Q: How does a small helical protein grip a site made mostly of acidic loops, whose carboxylates are already well solvated by water? The target is a PITH domain-containing protein from Hexapoda, and the binder is a 65-residue minibinder.

Target: MPHGHSHGGGCEHEALGIENELEIGIHYSLYEKIDMNNVECLNEELEGSGKTVFKPYNERLNHDKYVKSDADEELLFNIPFTGNVKLKGIIIIGADDETHPKKMRLFKNRPKMTFDDTSASADQEFSLEKDANGVFEYSTKVVTFANVHHLSLHIPTNYGGESTTVYYIGLKGEFSEAHHHGVTICTYEARPNVSDHKNNLFDSVNHQIQ

Starting binder: SEYWIRLYRRRLEELEPIVRYLKARLKAARAAGDRRAAAYYEAAYLRAKHEFIRVKRLLWIALRQ

Predicted complex (target, then binder):
């Protein structure tokens, strides 16, 4: 009987208890709402490997699905969703060595970012602990990430390795179908008060005169 | 075709050490507080890295044909 010494020490992130794996898996279900055919992972060593890290929580320790960076330590994920997401939390699993990501920068609603574009200010930035088991959750700012249809996740550095290894990216939050066009013309907010203009009907008839 | 595959592989072999070198120079310039060198190496690094990624995607496309 080993042990049970898994208590988190992190100040700004919570340790996740093992006894709640089924409940954690229910909350980390946004991977199902990713438009997988259009996921990009820039600087991935093997084509298509970056998208394999978006997998069910119960596969988070499956080391056959992973991404490794190629030219240097940086990775940039462009993650389109099939609708609107309220993003609440992220889990990052890397290796227990120097290849683990050290920092994560998030950009919302900027599709097809390149590394050149990452010079912009991130919407939120995290210092990452080494986490080979997915015990740390990084909470996103609720107001900032309330309406996300695309998430770019930038890993600019690691713990000193020549490449970066990621086994799992968990995304927690809520999903709703995309609202399309037309229905939400800006008229709601632009109209000052509809109750005042019963006579506008007569005016519009008169203005029609060609 | 096999011609383009060989061309792209050779180009990637040339670019990889250039990207690594420029990243190292950028990191050193930032650590030294040399803003002018950091700006120069950042621009050069990003151009080389964009080319490396572009050529790698071309290789992947060529391999599927």
């Amino acid at each position: 009987m080993p042990h049970g010494h898994s208590h988190g020490g992190g100040c700004e992130h919570e340790a996740l208890g093992i006894e709640n794996e089924l409940e954690i898996g229910i909350h980390y279900s946004l991977y199902e709402k990713i438009d997988m055919n259009n996921v990009e992972c820039l600087n991935e060593e093997l084509e298509g490997s970056g998208k394999t890290v978006f997998k069910p929580y119960n596969e988070r320790l499956n080391h056959d699905k992973y991404v490794k960076s190629d030219a240097d330590e940086e990775l940039l994920f462009n993650i389109p969703f099939t609708g609107n997401v309220k993003l609440k939390g992220i889990i990052i699993i890397g290796a227990d060595d120097e290849t683990h990501p050290k920092k994560m920068r998030l950009f919302k609603n900027r599709p097809k970012m390149t590394f050149d574009d990452t010079s912009a200010s991130a919407d939120q930035e995290f210092s990452l602990e080494k986490d080979a088991n997915g015990v740390f959750e990084y909470s996103t700012k609720v107001v900032t990430f309330a309406n996300v249809h695309h998430l770019s996740l930038h890993i600019p550095t690691n713990y000193g390795g020549e490449s970066t290894t990621v086994y799992y990216i968990g995304l927690k939050g809520e999903f709703s179908e995309a609202h399309h066009h037309g229905v939400t013309i800006c008229t709601y907010e632009a109209r000052p008060n509809v109750s005042d203009h019963k006579n506008n009907l007569f005016d519009s008839v008169n203005h029609q005169i060609q | 075709s096999e011609y383009w595959i060989r061309l792209y592989r050779r180009r990637l072999e040339e670019l990889e050490p250039i990207v690594r070198y420029l990243k190292a120079r950028l990191k050193a310039a930032r650590a030294a507080g040399d803003r002018r060198a950091a700006a120069y190496y950042e621009a050069a690094y990003l151009r080389a890295k964009h080319e490396f990624i572009r050529v790698k995607r071309l290789l992947w496309i060529a391999l599927r044909q």

A: It has to repay those groups for the water it displaces. Here the binder's second helix supplies most of the interface, with help from the first. All structures and binding effects that follow are computed predictions, not experimental findings. Each step makes mutations in the template, meaning the best binder so far.

Q: Does L46R+W60E+R64Q impair binding?

A: Yes, predicted binding is severely impaired, with no reliable pose. In the template's second helix, L46 rests on target F115 and D116, W60 covers target E44, L46 and E47, and R64 pairs with target E47. Lost packing and charge repulsion could both contribute.

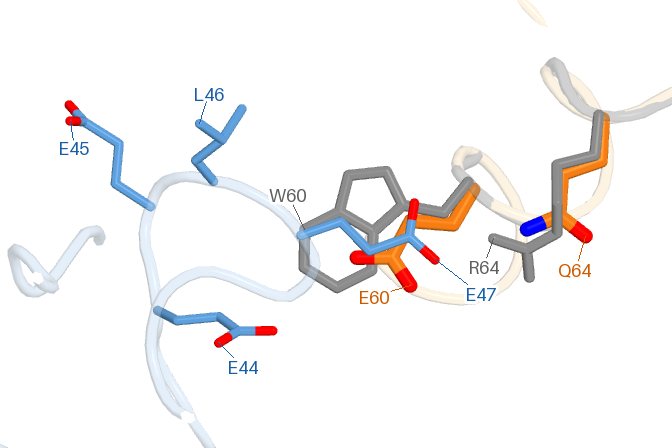
W60E+R64Q overlaid on the template's pose near target E44, E45, L46 and E47, with old side chains gray, new ones orange and target residues blue. Each close-up shows one of several predicted models, with close polar atoms joined by dashes; the text counts only contacts that most of the models share.

Q: Does K56A make the binder stick better?

A: No, it makes modelled binding far worse, leaving no credible pose. Binder K56, in the second helix, forms a salt bridge with target D70 and a hydrogen bond to the target's E45 backbone. Alanine can do neither, which probably explains the loss.

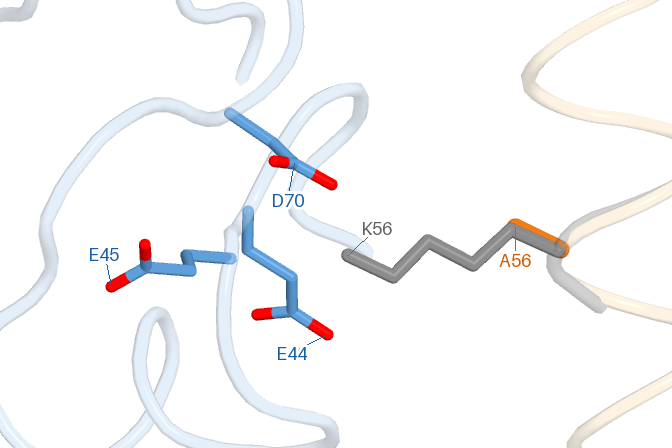
K56A overlaid on the template's pose near target E44, E45 and D70.

Q: Is complex formation favoured or disfavoured by K49Q+H50R+K56H?

A: Strongly disfavoured in the prediction, with no clear placement. Template K49 bridges to target D72 and E74, H50 touches target D116, and K56 pairs with target D70. Glutamine and mostly neutral histidine are probably poor replacements for those lysines, though no mutation is isolated.

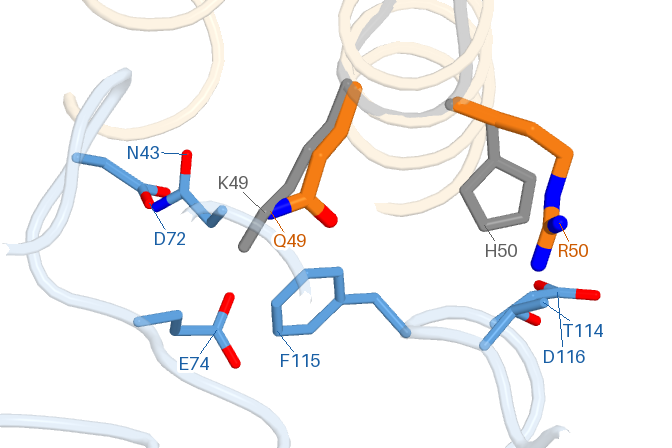
K49Q+H50R overlaid on the template's pose near target D72, E74, F115 and D116.

Q: Does R20L sacrifice binding strength?

A: Yes, predicted strength drops and the pose becomes uncertain. Binder R20, in the first helix, only grazes target A71, so contacts do not explain this. Its charge may help at longer range.

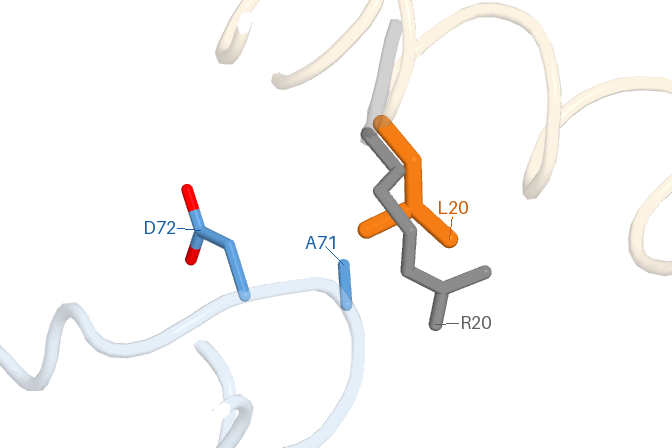
R20L overlaid on the template's pose near target A71 and D72.

Q: How does K49W+H50I+F52I change binding?

A: It sharply erodes computed binding, and no dependable pose emerges. It removes the charge that pairs with target D72 and E74, and reshapes side chains lying against target D116, D70 and A71. Acidic groups may be left without partners.

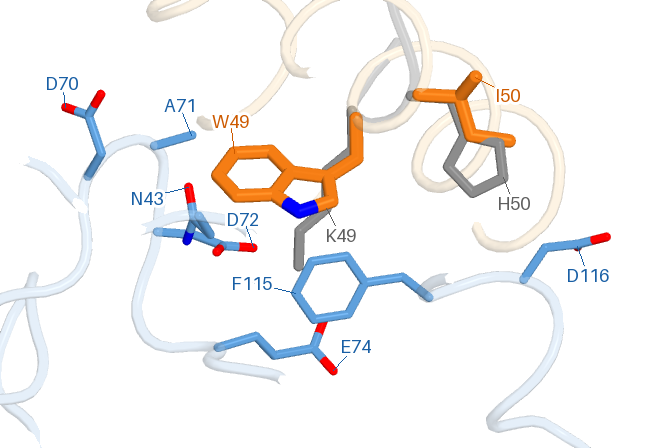
K49W+H50I overlaid on the template's pose near target D72, E74, F115 and D116.

Q: Is the E16R variant worse at binding than the template?

A: No, it is predicted to be far better, and it becomes the template. On the first helix, E16 sits close to the like charge of target D70, and arginine turns that likely repulsion into a salt bridge. The pose shifts: binder R9 pairs with target E47 in place of binder R64, and binder R20 hydrogen-bonds to the target's D70 backbone.

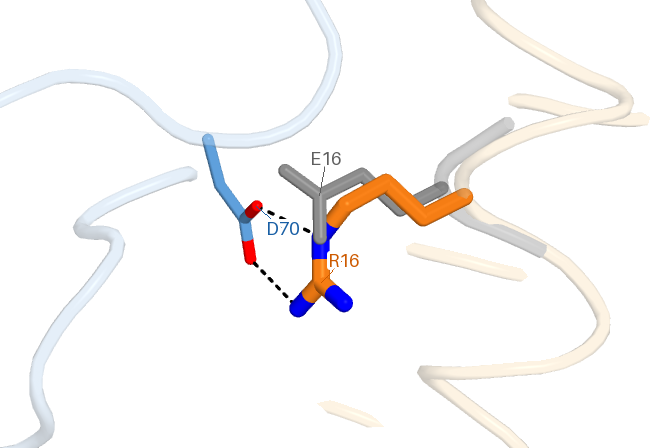
E16R beside target D70, with the old binder overlaid on the new pose.

Q: Does W60E alone impair binding?

A: Yes, modelled binding is impaired. In this template W60 lies against target E40, whereas glutamate finds no lasting contact and the binder sits differently. An acid probably suits this acidic edge less than a broad ring does.

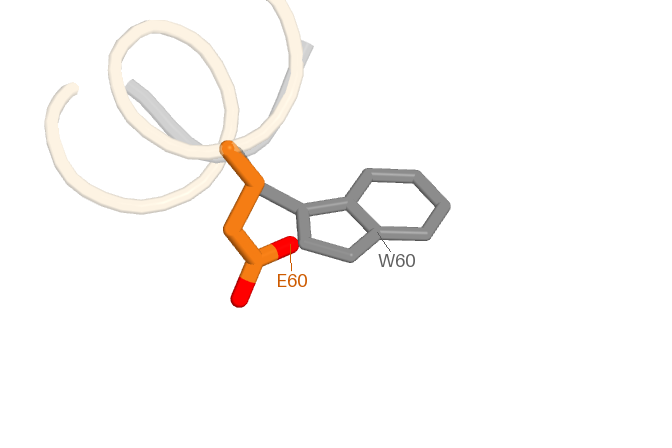
W60E with the old binder overlaid on the new pose and no target residue near enough to draw.

Q: Does R9N tighten the binder's hold?

A: No, the predicted hold is weaker. Asparagine at this first-helix position loses the salt bridge to target E47, and binder K56 loses its packing against target D70. A short, neutral side chain presumably cannot stand in for arginine's reach and charge.

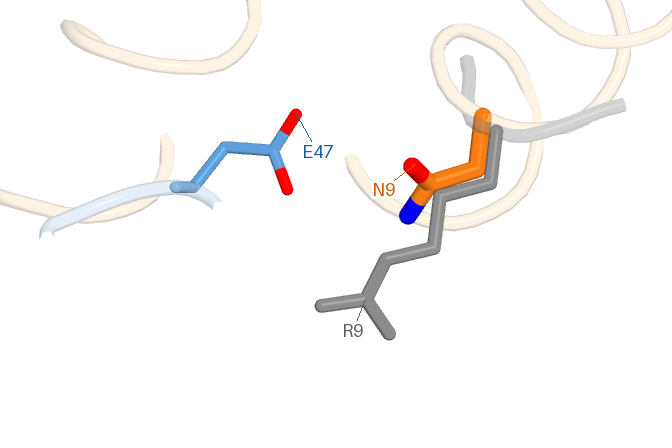
R9N beside target E47.

Q: Does I53L favour or disfavour the complex?

A: Neither; predicted formation is about the same, so the template keeps I53. Leucine, in the second helix, still touches target N43 and F115 but leaves target L42. As the pose shifts, binder K27 pairs with target E73 while binder R9 releases target E47, so gains and losses may cancel.

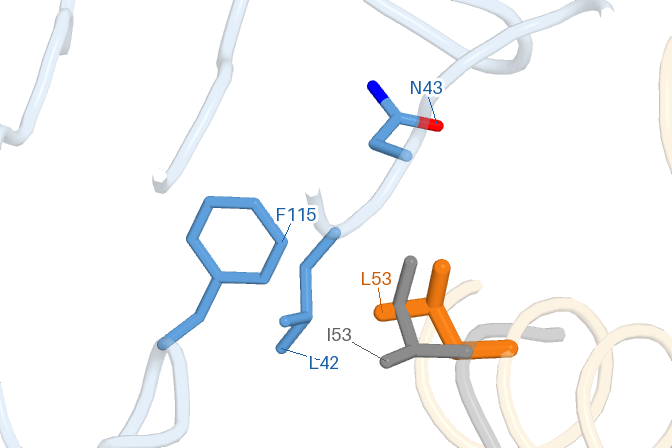
I53L beside target L42, N43 and F115.

Q: Does S1I+R20S+K49Y cost binding strength?

A: Yes, a great deal in the prediction, and the pose is unresolved. Binder S1 has no steady partner, but R20 bonds to the target's D70 backbone and K49 pairs with target D72 and E74. Losing those positive side chains is a plausible cause.

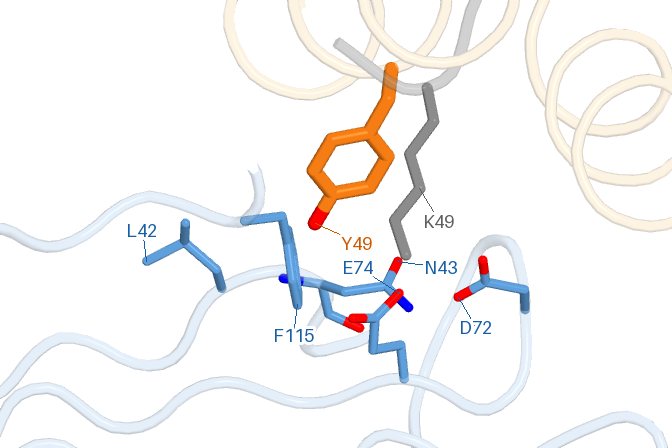
K49Y beside target L42, N43, D72, E74 and F115.

Q: Briefly, what does W4Y+K56R+W60E do to binding?

A: It greatly erodes expected binding, with no trustworthy pose. Binder W4 makes no regular contact, K56 engages target N43, D70 and the E44 backbone, and W60 meets target E40. Arginine keeps lysine's charge with a different shape, but W60E already hurts alone, so K56R cannot be judged.

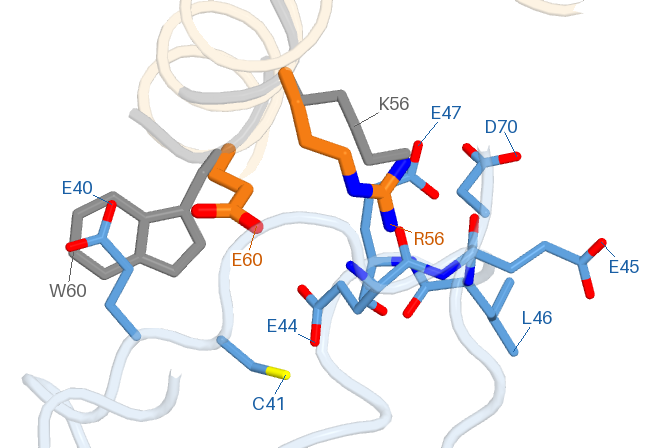
K56R+W60E overlaid on the template's pose near target E40, E44, E47 and D70.

Q: Is the H50N variant a poorer binder than the template?

A: No, it is modelled as better and is carried forward with E16R. In the second helix, histidine merely leans on target D116, whereas asparagine's amide hydrogen-bonds to it. A shift in pose may also help, pairing binder R20, K23 and K27 with target E162, D72 and E73 respectively, although binder R9 loses target E47.

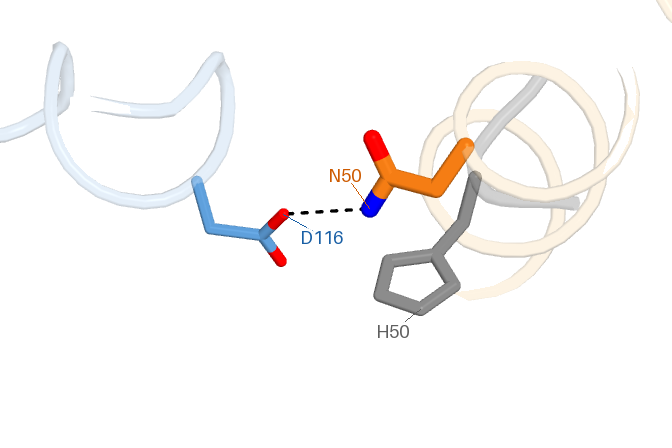
H50N beside target D116.

Q: Does F52L impair binding?

A: Yes, predicted binding suffers badly. The second-helix phenylalanine covers target D70 and A71, which leucine only brushes. The pose shifts, and binder K56 loses its bond to the target's E45 backbone. The flat ring probably helps seat the helix.

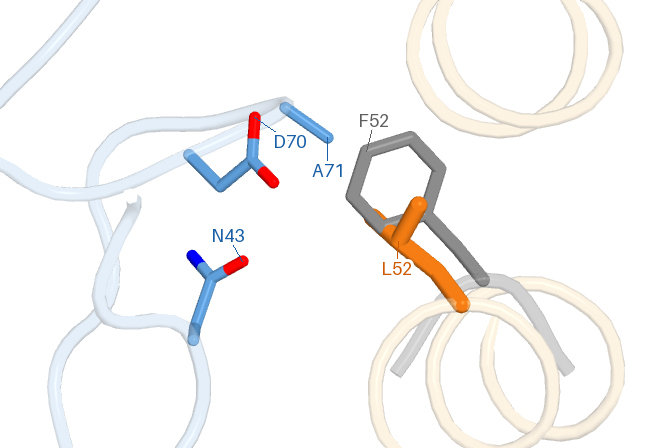
F52L beside target N43, D70 and A71.

Q: Does R16Y+R20Y+R64H make the binder stick better?

A: No, computed binding is far worse. These arginines pair with target D70, E162 and E47 respectively, and none of their replacements keeps a steady contact. Largely uncharged rings seem unable to replace those salt bridges.

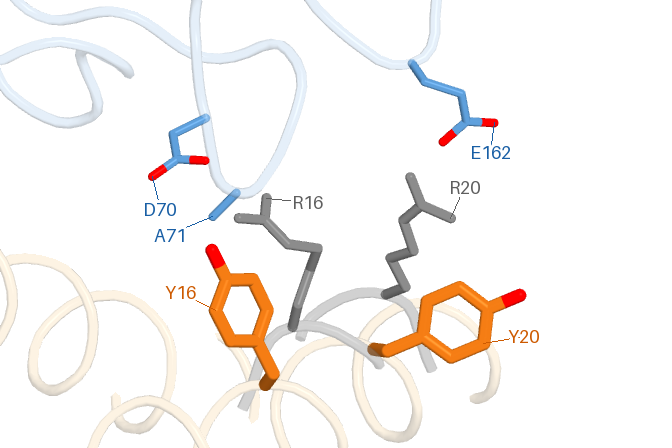
R16Y+R20Y beside target D70, A71 and E162.

Q: Is complex formation favoured or disfavoured by R35E+K49M+I61Q?

A: Favoured in the prediction, and all three second-helix mutations enter the template. Methionine gives up lysine's salt bridges to target D72 and E74 but nestles against target N43, A71 and F115. Binder positions 35 and 61 have no steady partners before or after. Better packing is plausible, but K49M is not tested alone.

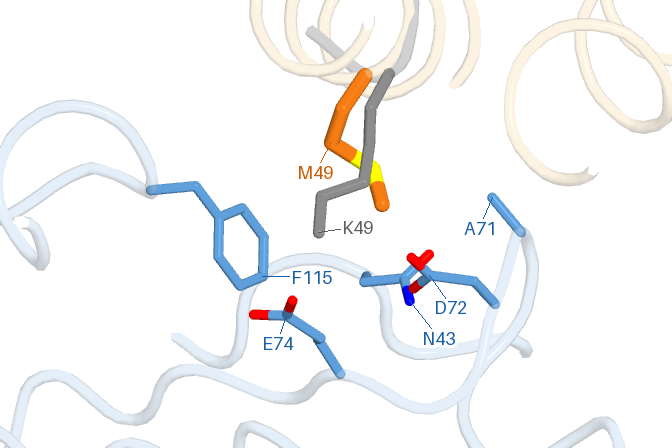
K49M beside target N43, A71, D72, E74 and F115.

Q: Does Y45H+M49Q+R64K sacrifice binding strength?

A: Yes, modelled strength falls steeply. Binder H45 keeps tyrosine's hydrogen bond to target D72 but not its packing, Q49 keeps only target F115, and K64 loses the bridge to target E47. The pose shifts, and these losses along the second helix may add up.

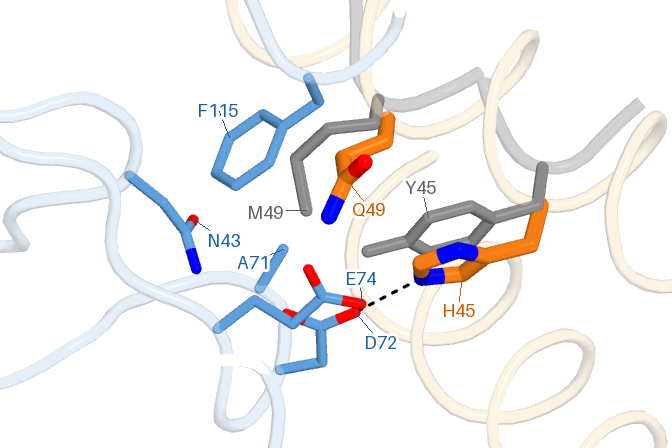
Y45H+M49Q beside target N43, A71, D72 and F115.

Q: How does R16E+M49K+W60E change binding?

A: It heavily erodes predicted binding, leaving no convincing pose. It removes the arginine paired with target D70, the methionine against target N43, A71 and F115, and the tryptophan over target E44 and E47. The earlier single mutations suggest that both glutamates contribute.

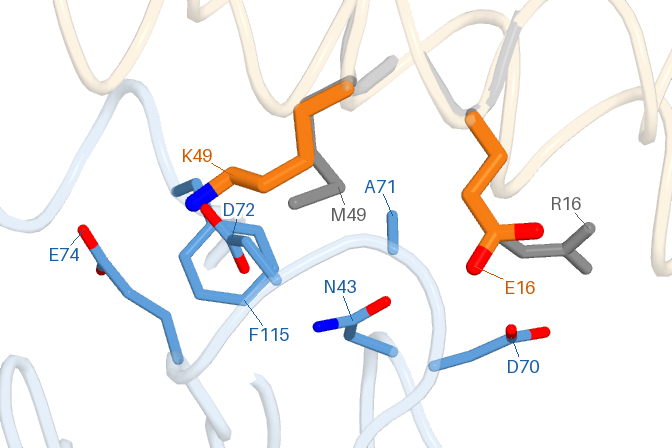
R16E+M49K overlaid on the template's pose near target N43, D70, A71 and F115.

Q: Which design ranks best overall?

A: The one carrying E16R+R35E+K49M+H50N+I61Q, predicted to bind far better than the start, with a confidently modelled interface.

Final binder: SEYWIRLYRRRLEELRPIVRYLKARLKAARAAGDERAAAYYEAAYLRAMNEFIRVKRLLWQALRQ

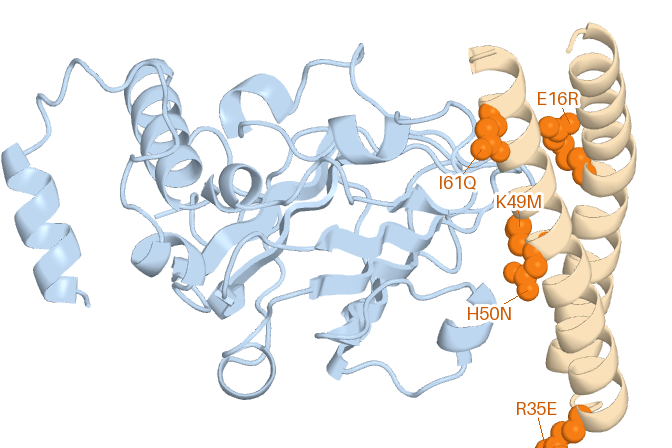
The whole final complex, with the target pale blue, the binder pale orange and side chains that differ from the start as orange spheres.

Q: What does this target want from a binder?

A: The predictions favour long, positive side chains facing its acids. Binder R16 and K56 at target D70 have the clearest support. Binder K23, K27, R57 and R64 add salt bridges, and R20 bonds to the target's backbone.

They also favour close packing among those charges: an aromatic ring at binder 52 over target D70 and A71, isoleucine or leucine at 53 against target F115, tryptophan at 60 and, less certainly, methionine at 49. Binder N50 and Y45 supply hydrogen bonds to target D116 and D72. The choices to avoid are glutamate at binder 16 or 60, leucine at 52, and loss of the positive charge at 20 or 56, or at 9 when it reaches target E47.